Side-chain recognition between a nanobody and an ester cyclase

The nanobody covered a largely nonpolar surface of loops and helices on its target, an ester cyclase from the Terrabacteria group. All structures and outcomes described here were computed, and none was tested by experiment.

Target sequence: MTLNPMDFATRFFKGQDELKGLLKPELCAPTYVAEIVGFPPMDAAGHGEFGRAFYAAFPDIYHTIDEALSTDDGIVVRFTLRGTHKAPFMGIPATNRVITVSAIVLLTVVNDQVTHLRAIFDQLGMMRQLGVVPS

Starting nanobody: QVQLVETGGGSVQAGDSLTLSCAASERINSFYNIGWYRQVPGKEREPVAALFIAIRLTNYADSVEGRFTISRDNAKNTMYLRMSSLKPEDTAVYYCAAIRVFSASGEPDYWGQGTQVTVSS

Modelled complex:
């Protein structure tokens, strides 16, 4: 069966919104590895903790799937995260500022499960919006 | 589980420079931010400088901007605070610290023992 990129991206990332940062276990292969630029590799549990930290600091955060494209072994997703900074994040006390952060994510998918996630998100832009770095 | 040990404190004259070192017992990865704090007797500990490892970003308190520089030597598991143009108001106990990026409290998870810096007029 051919993978529909928008449908899968919605299930995966809107699922993460529903679970407040945790990953839907049925969408993660036992060998799941996440590689987010700047951070050490994470298994599914580790990525879930990464996600939980985001949703704890930005309780209203959510993904908007801007586009999703097929690749030979999965999908590429471009999404936007939007949320309000309400609790400590990365050692930064709550600022009450709104962030809008773009990301590109490559997902390797086998049998309707993600085996590998590789991502970059606009971390510097986020820090500027939080007031940590001059504009 | 990570131990942090500061060295390099001492007494100097206003206008002098001093470099503090912070040795970590093991490598501190990008799930942490690292930084320097200082405490004047009778006051709360205050942040001085921070290094956000994942994005290689430094941030400084307004009172030290342009005078202090935080840096790190990954091969030695050592963090530095180079302090120049020191003023008497920089007199404090200086602490290095590591803060998990996932920390809900925003408080450092690990602290060094502190090193005294005294700046005379």

Numbering runs sequentially along each chain and follows no antibody scheme. Initially, the binder's first recognition loop, CDR1, lay against target G38–M42 and M90. CDR2 reached target residues including I92, Q123, M127 and V132, while CDR3 met target F39, E49, F50 and M90. Each variant carried replacements in the binder and was compared with the baseline, the best design up to that point.

1. With F52Y in CDR2, the variant came out ahead in the prediction and became the baseline. Tyrosine preserved the aromatic packing against target I92 and M127, though not V132 in this model. Its hydroxyl found no steady partner, so the benefit may have been indirect: binder L57, I99 and G106 gained contacts with target L124, M90 and G91, respectively.

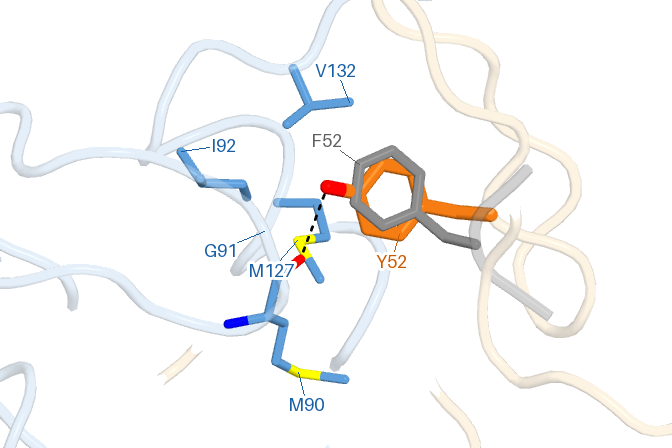
F52Y is shown near target I92, M127 and V132, with the old side chain gray, the new one orange and target residues blue. Dashes in these pictures mark polar contacts in a single prediction; the text goes by what most predictions agree on, which may be fewer bonds.

2. Y32F in CDR1 and A54S in CDR2 improved the modelled interface, and both were retained. Position 32 had no lasting target contact with either ring. Serine stayed against target G38, added packing on F39 and hydrogen-bonded to Q123. A small hydroxyl suits this polar spot, although neither replacement was tested alone.

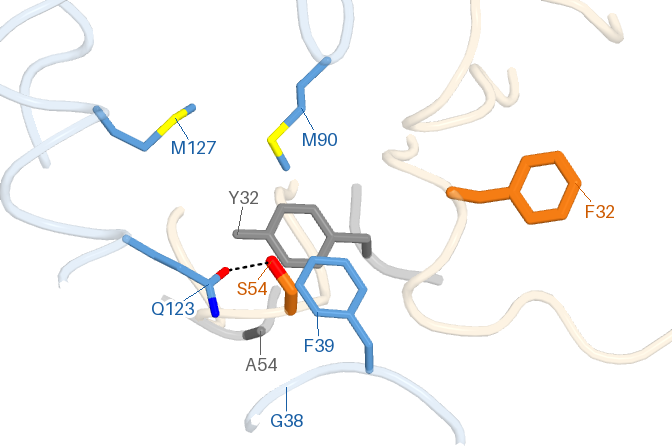
A54S and Y32F appear with target G38, F39, Q123 and M127.

3. The predicted effect of S54D and T58V in CDR2, with F102M in CDR3, was strongly negative. No reliable binding arrangement emerged. Previously, S54 had bonded to target Q123, T58 to the backbone of target S135, and F102 had rested on target E49 and F50. Burying aspartate's charge may have been costly.

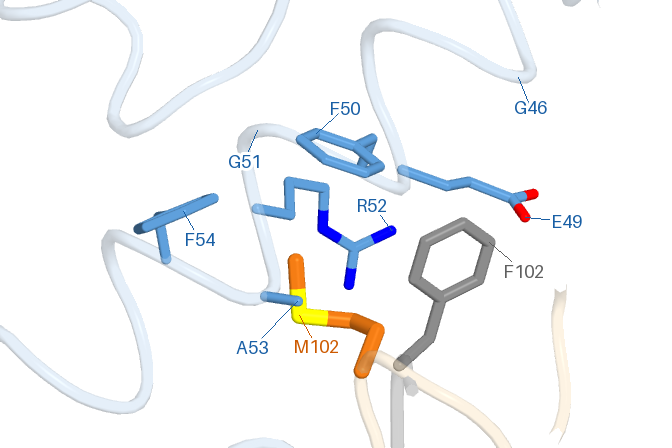
F102M is shown near target E49 and F50, with the variant laid onto the earlier pose.

4. N33L in CDR1, with V101P and S105G in CDR3, came out far behind in the prediction. Position 33 lost its slight contact with target M90, proline exchanged valine's packing on M90 for P40, and position 105 went from grazing target P88 to a backbone hydrogen bond with G91. The binder shifted, pulling S30 and F31 off the target's G38–P40 loop.

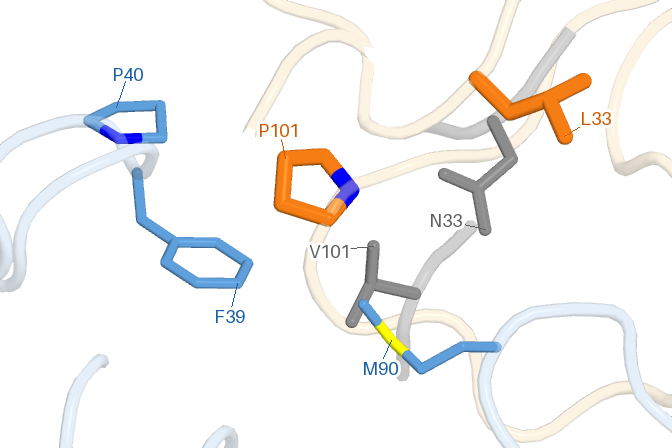
V101P and N33L appear with target F39, P40 and M90.

5. A variant carrying V101L and G106D, both in CDR3, was predicted to bind worse. Leucine kept valine's contacts with target F39 and M90 and added a backbone hydrogen bond to M90. Aspartate, replacing a glycine that brushed target P88 and G91, lay against P93, which cannot complement a charge. Binder contacts with target L124 and E49 disappeared.

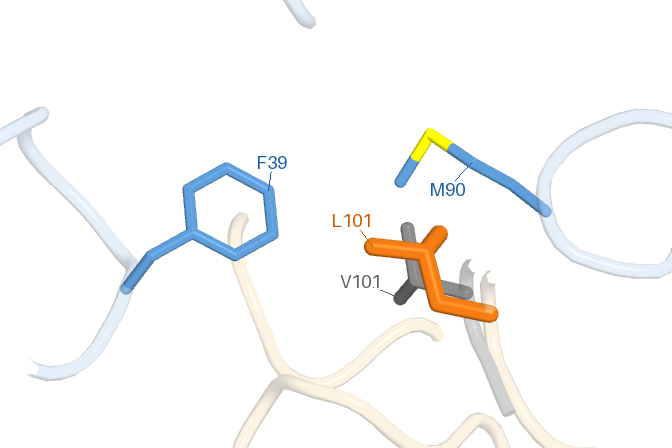
V101L is drawn beside target F39 and M90.

6. Under Y52G in CDR2 and F102L in CDR3, the modelled interface deteriorated severely, and the binder's placement became uncertain. Tyrosine had covered target I92, M127 and V132, and phenylalanine target E49 and F50. Glycine has no side chain to fill that space, a plausible cause of the loss.

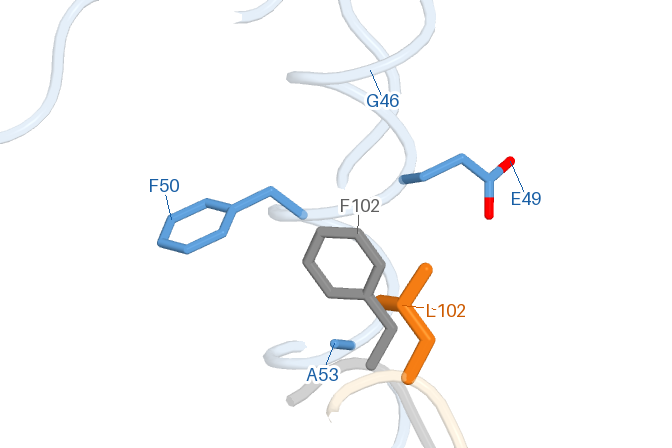
F102L is drawn beside target E49, F50 and A53.

7. S54L in CDR2 and S105V in CDR3 had a large negative predicted effect. No dependable complex was obtained. Leucine could not reproduce serine's side-chain hydrogen bond to target Q123 and may have crowded G38 and F39, while S105 had only skimmed target P88.

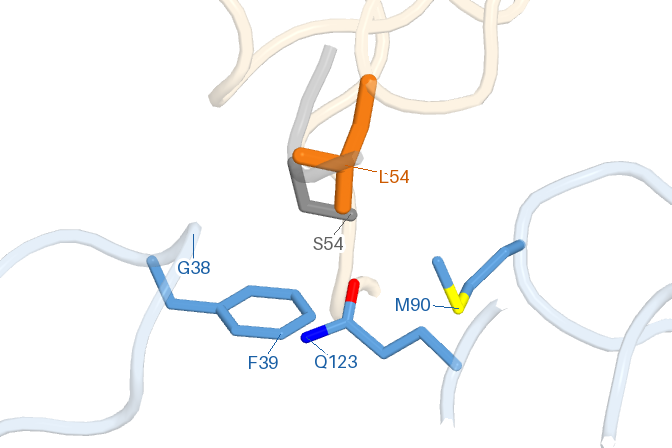
S54L appears among target G38, F39 and Q123.

8. The single CDR2 replacement L57Y was predicted to bind much worse. Leucine had packed against target L124, M127 and P134, whereas the larger ring lay on V133 and P134. The binder moved, bringing F32 onto target M90 and M127 but detaching S30 and F31 from the target's G38–P40 loop.

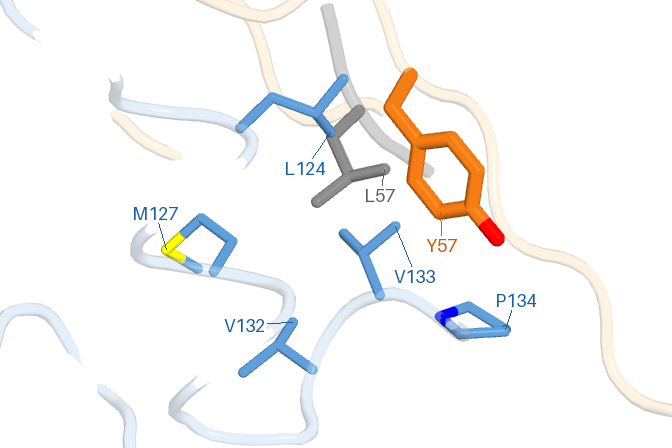
L57Y is shown with target L124, M127, V133 and P134.

9. When L57Y was combined with I99V and F102A in CDR3, the modelled interface improved, giving a new baseline. Tyrosine again lay on target V133 and P134, and the binder shifted with the same CDR1 losses, but F32 now reached target F39 as well as M90 and M127. Position 99 moved from the edge of target G91 onto M90, and position 102 from target E49 and F50 to F50 and M90. One or both smaller side chains apparently let CDR3 accommodate the shift.

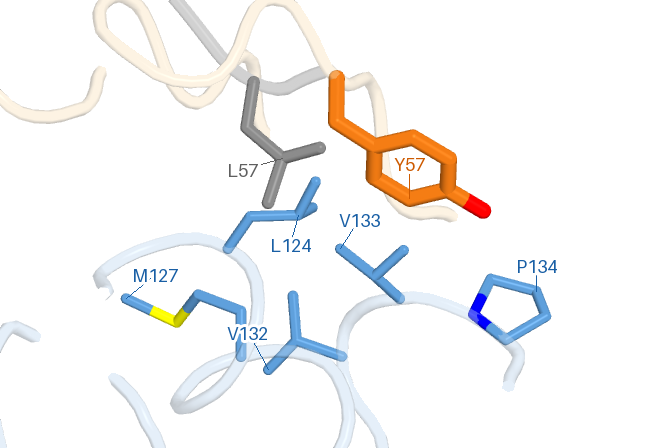
L57Y is drawn beside target M127, V133 and P134.

10. I55V in CDR2 and V99Q in CDR3 left the variant far behind in the prediction. It found no convincing position on the target. I55 had packed against target Q123, L124 and M127, and V99 against target M90. Shortening one side chain and making the other polar could each have weakened nonpolar packing.

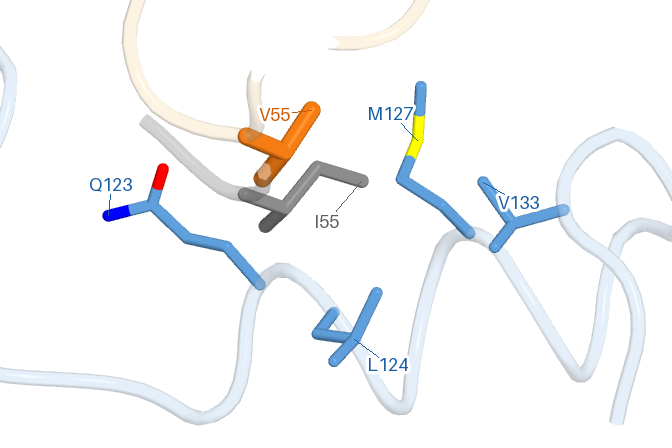
I55V appears with target Q123, L124 and M127.

11. For Y57W in CDR2 with P108V in CDR3, the predicted effect was sharply negative. Tryptophan kept the contacts with target V133 and P134 and added a hydrogen bond to the V132 backbone. Valine, however, lost proline's contact with target G91, and other binder contacts with target M90, G91 and P93 vanished. Proline's rigidity may have supported CDR3 there.

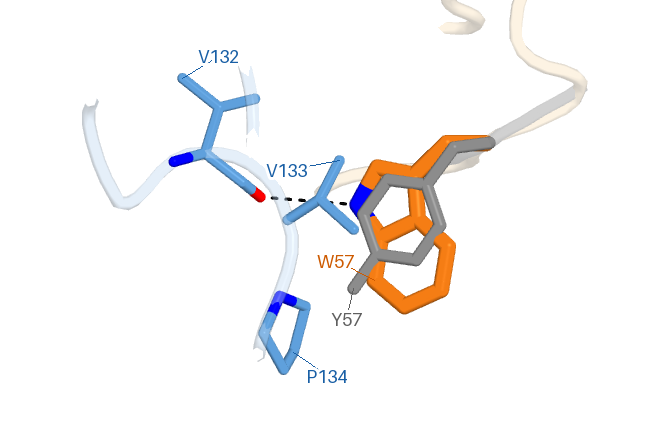
Y57W is shown against target V132, V133 and P134.

12. With S54N in CDR2 and A102S and A104V in CDR3, the modelled interface deteriorated. Asparagine kept the hydrogen bond to target Q123, and valine extended alanine's contact with target R52 to A56. Position 102 held target M90 but lost F50, perhaps because a hydroxyl suited that nonpolar site poorly.

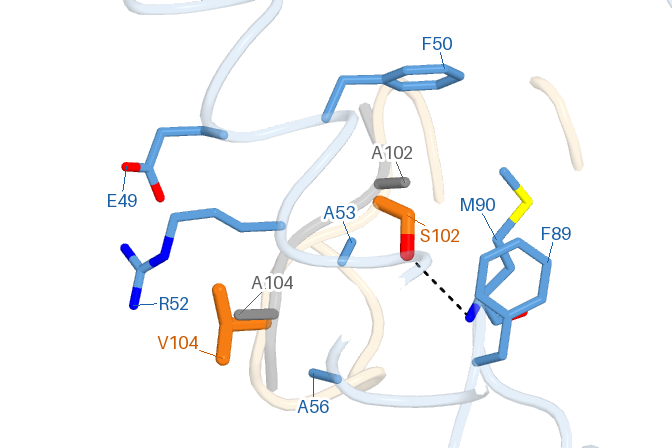
A102S and A104V appear with target F50, R52, A56 and M90.

13. V101L and A104T, both in CDR3, came out ahead in the prediction and entered the baseline. Leucine spanned target F39 and P40, where valine had reached only P40, and position 104 moved from target R52 to A53. Binder S54 regained packing on target G38 and F39, although N33, Y37 and P47 lost their target contacts. Leucine's reach may have helped here, unlike in variant 5, where its partner replacement and the pose differed.

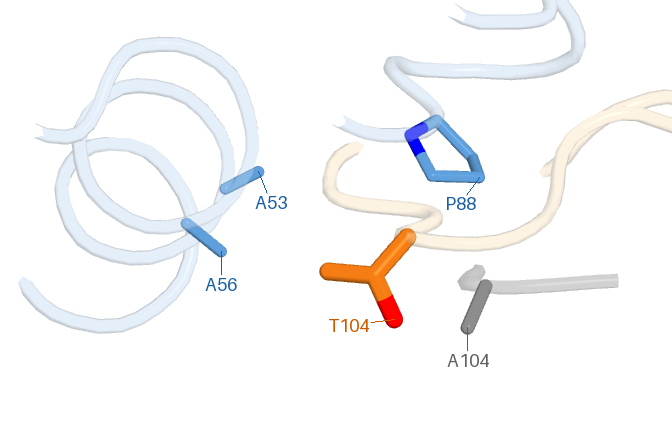
A104T is shown near target A53 and A56, with the old binder laid onto the new pose.

14. S30M in CDR1 and G106D in CDR3 left the prediction essentially unchanged and were not kept. Methionine packed against target P40, which serine had scarcely reached, and aspartate turned glycine's glancing contacts into packing on target P88 and P93. Closer contact alone brought no evident benefit.

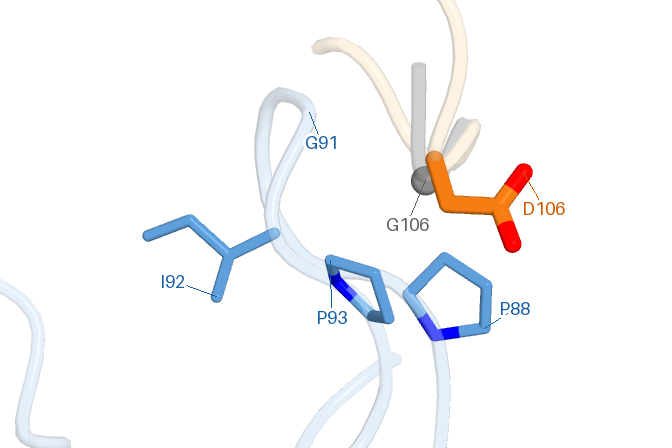
G106D is drawn beside target P88, G91, I92 and P93.

15. Restoring the starting residues through F32Y in CDR1 and Y57L in CDR2 had a negative predicted effect. Position 32 kept target F39 and M90 but lost M127, and position 57 kept target V133 but lost P134. The shifted pose seemed to disfavor a hydroxyl at 32, a smaller side chain at 57, or both.

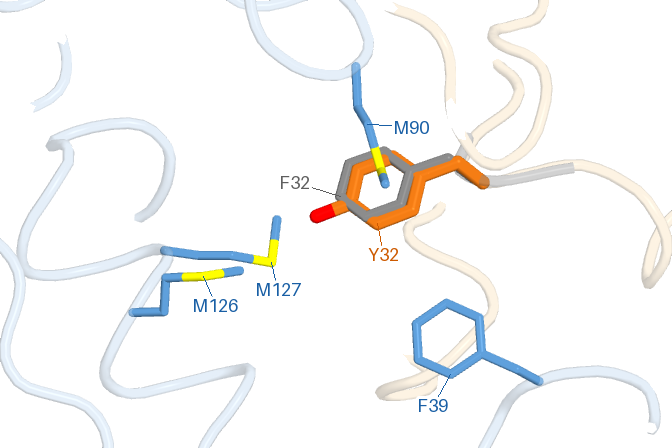
F32Y appears among target F39, M90 and M127.

16. A variant with S54T in CDR2 and V99E and S105G in CDR3 was predicted to bind far worse. Its placement was unresolved. S54 had bonded to target Q123, S105 to the backbone of target G91, and V99 had packed on target M90 and G91. Glutamate's charge against methionine was one possible cause, and threonine's branching another.

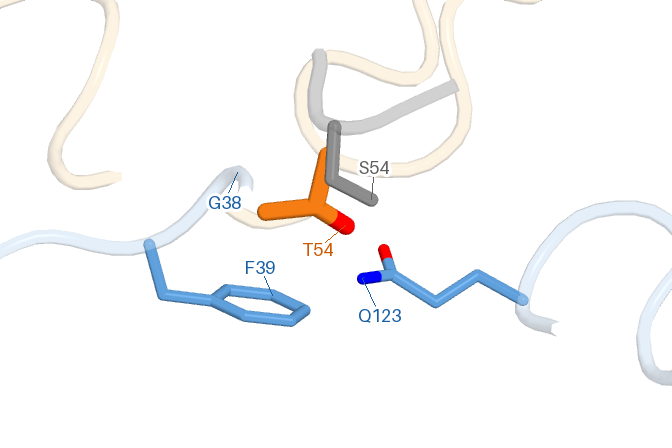
S54T is shown near target G38, F39 and Q123, with the variant laid onto the earlier pose.

17. N29F in CDR1, with A102W and G106Y in CDR3, made the modelled interface deteriorate drastically. No trustworthy pose remained. The original residues had only light contacts: N29 with target P40, A102 around target F50 and M90, and G106 around target G91. The large rings may have lacked room.

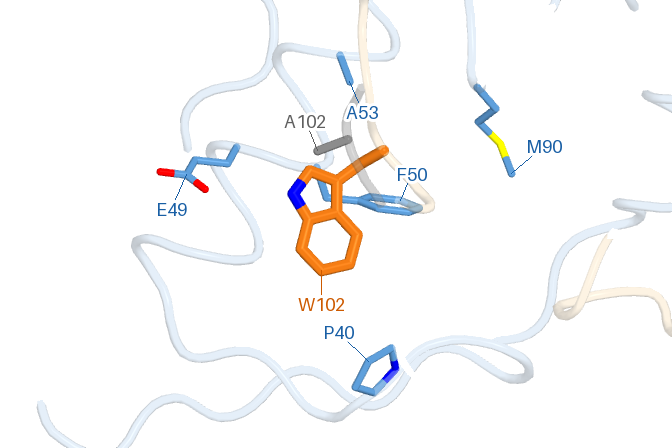
A102W is drawn among target E49, F50, A53 and M90.

The best design overall was variant 13, which carried Y32F, F52Y, A54S, L57Y, I99V, V101L, F102A and A104T. It was predicted to bind far better than the starting nanobody, with a confidently modelled interface.

Final nanobody: QVQLVETGGGSVQAGDSLTLSCAASERINSFFNIGWYRQVPGKEREPVAALYISIRYTNYADSVEGRFTISRDNAKNTMYLRMSSLKPEDTAVYYCAAVRLASTSGEPDYWGQGTQVTVSS

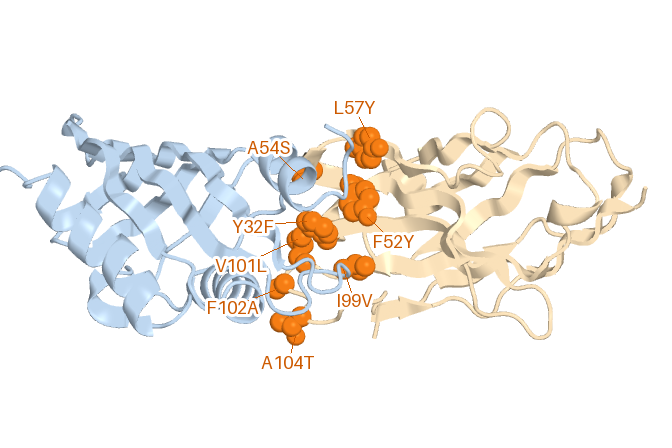
The final complex is shown with the target pale blue, the binder pale orange and side chains differing from the start as orange spheres.

For this target, the predictions favored nonpolar packing around M90 and M127. Binder F32 bridged both and target F39, aromatic Y52 and Y57 covered the target's V132–P134 stretch, and I55 met target L124 and M127. In CDR3, aliphatic V99 and L101 lay on target M90 and F39–P40, respectively, and T104 on A53. Polar recognition came from the small binder S54, bonded to target Q123, and from the backbones of binder S103 and S105, bonded to target M90 and G91.

The predictions favored Y57 only alongside smaller residues at 99 and 102. They disfavored variants with charge or extra bulk at 54, polar side chains at 99, tryptophan at 102, or loss of the ring at 52 or the proline at 108, although each of those replacements was tested only in combination.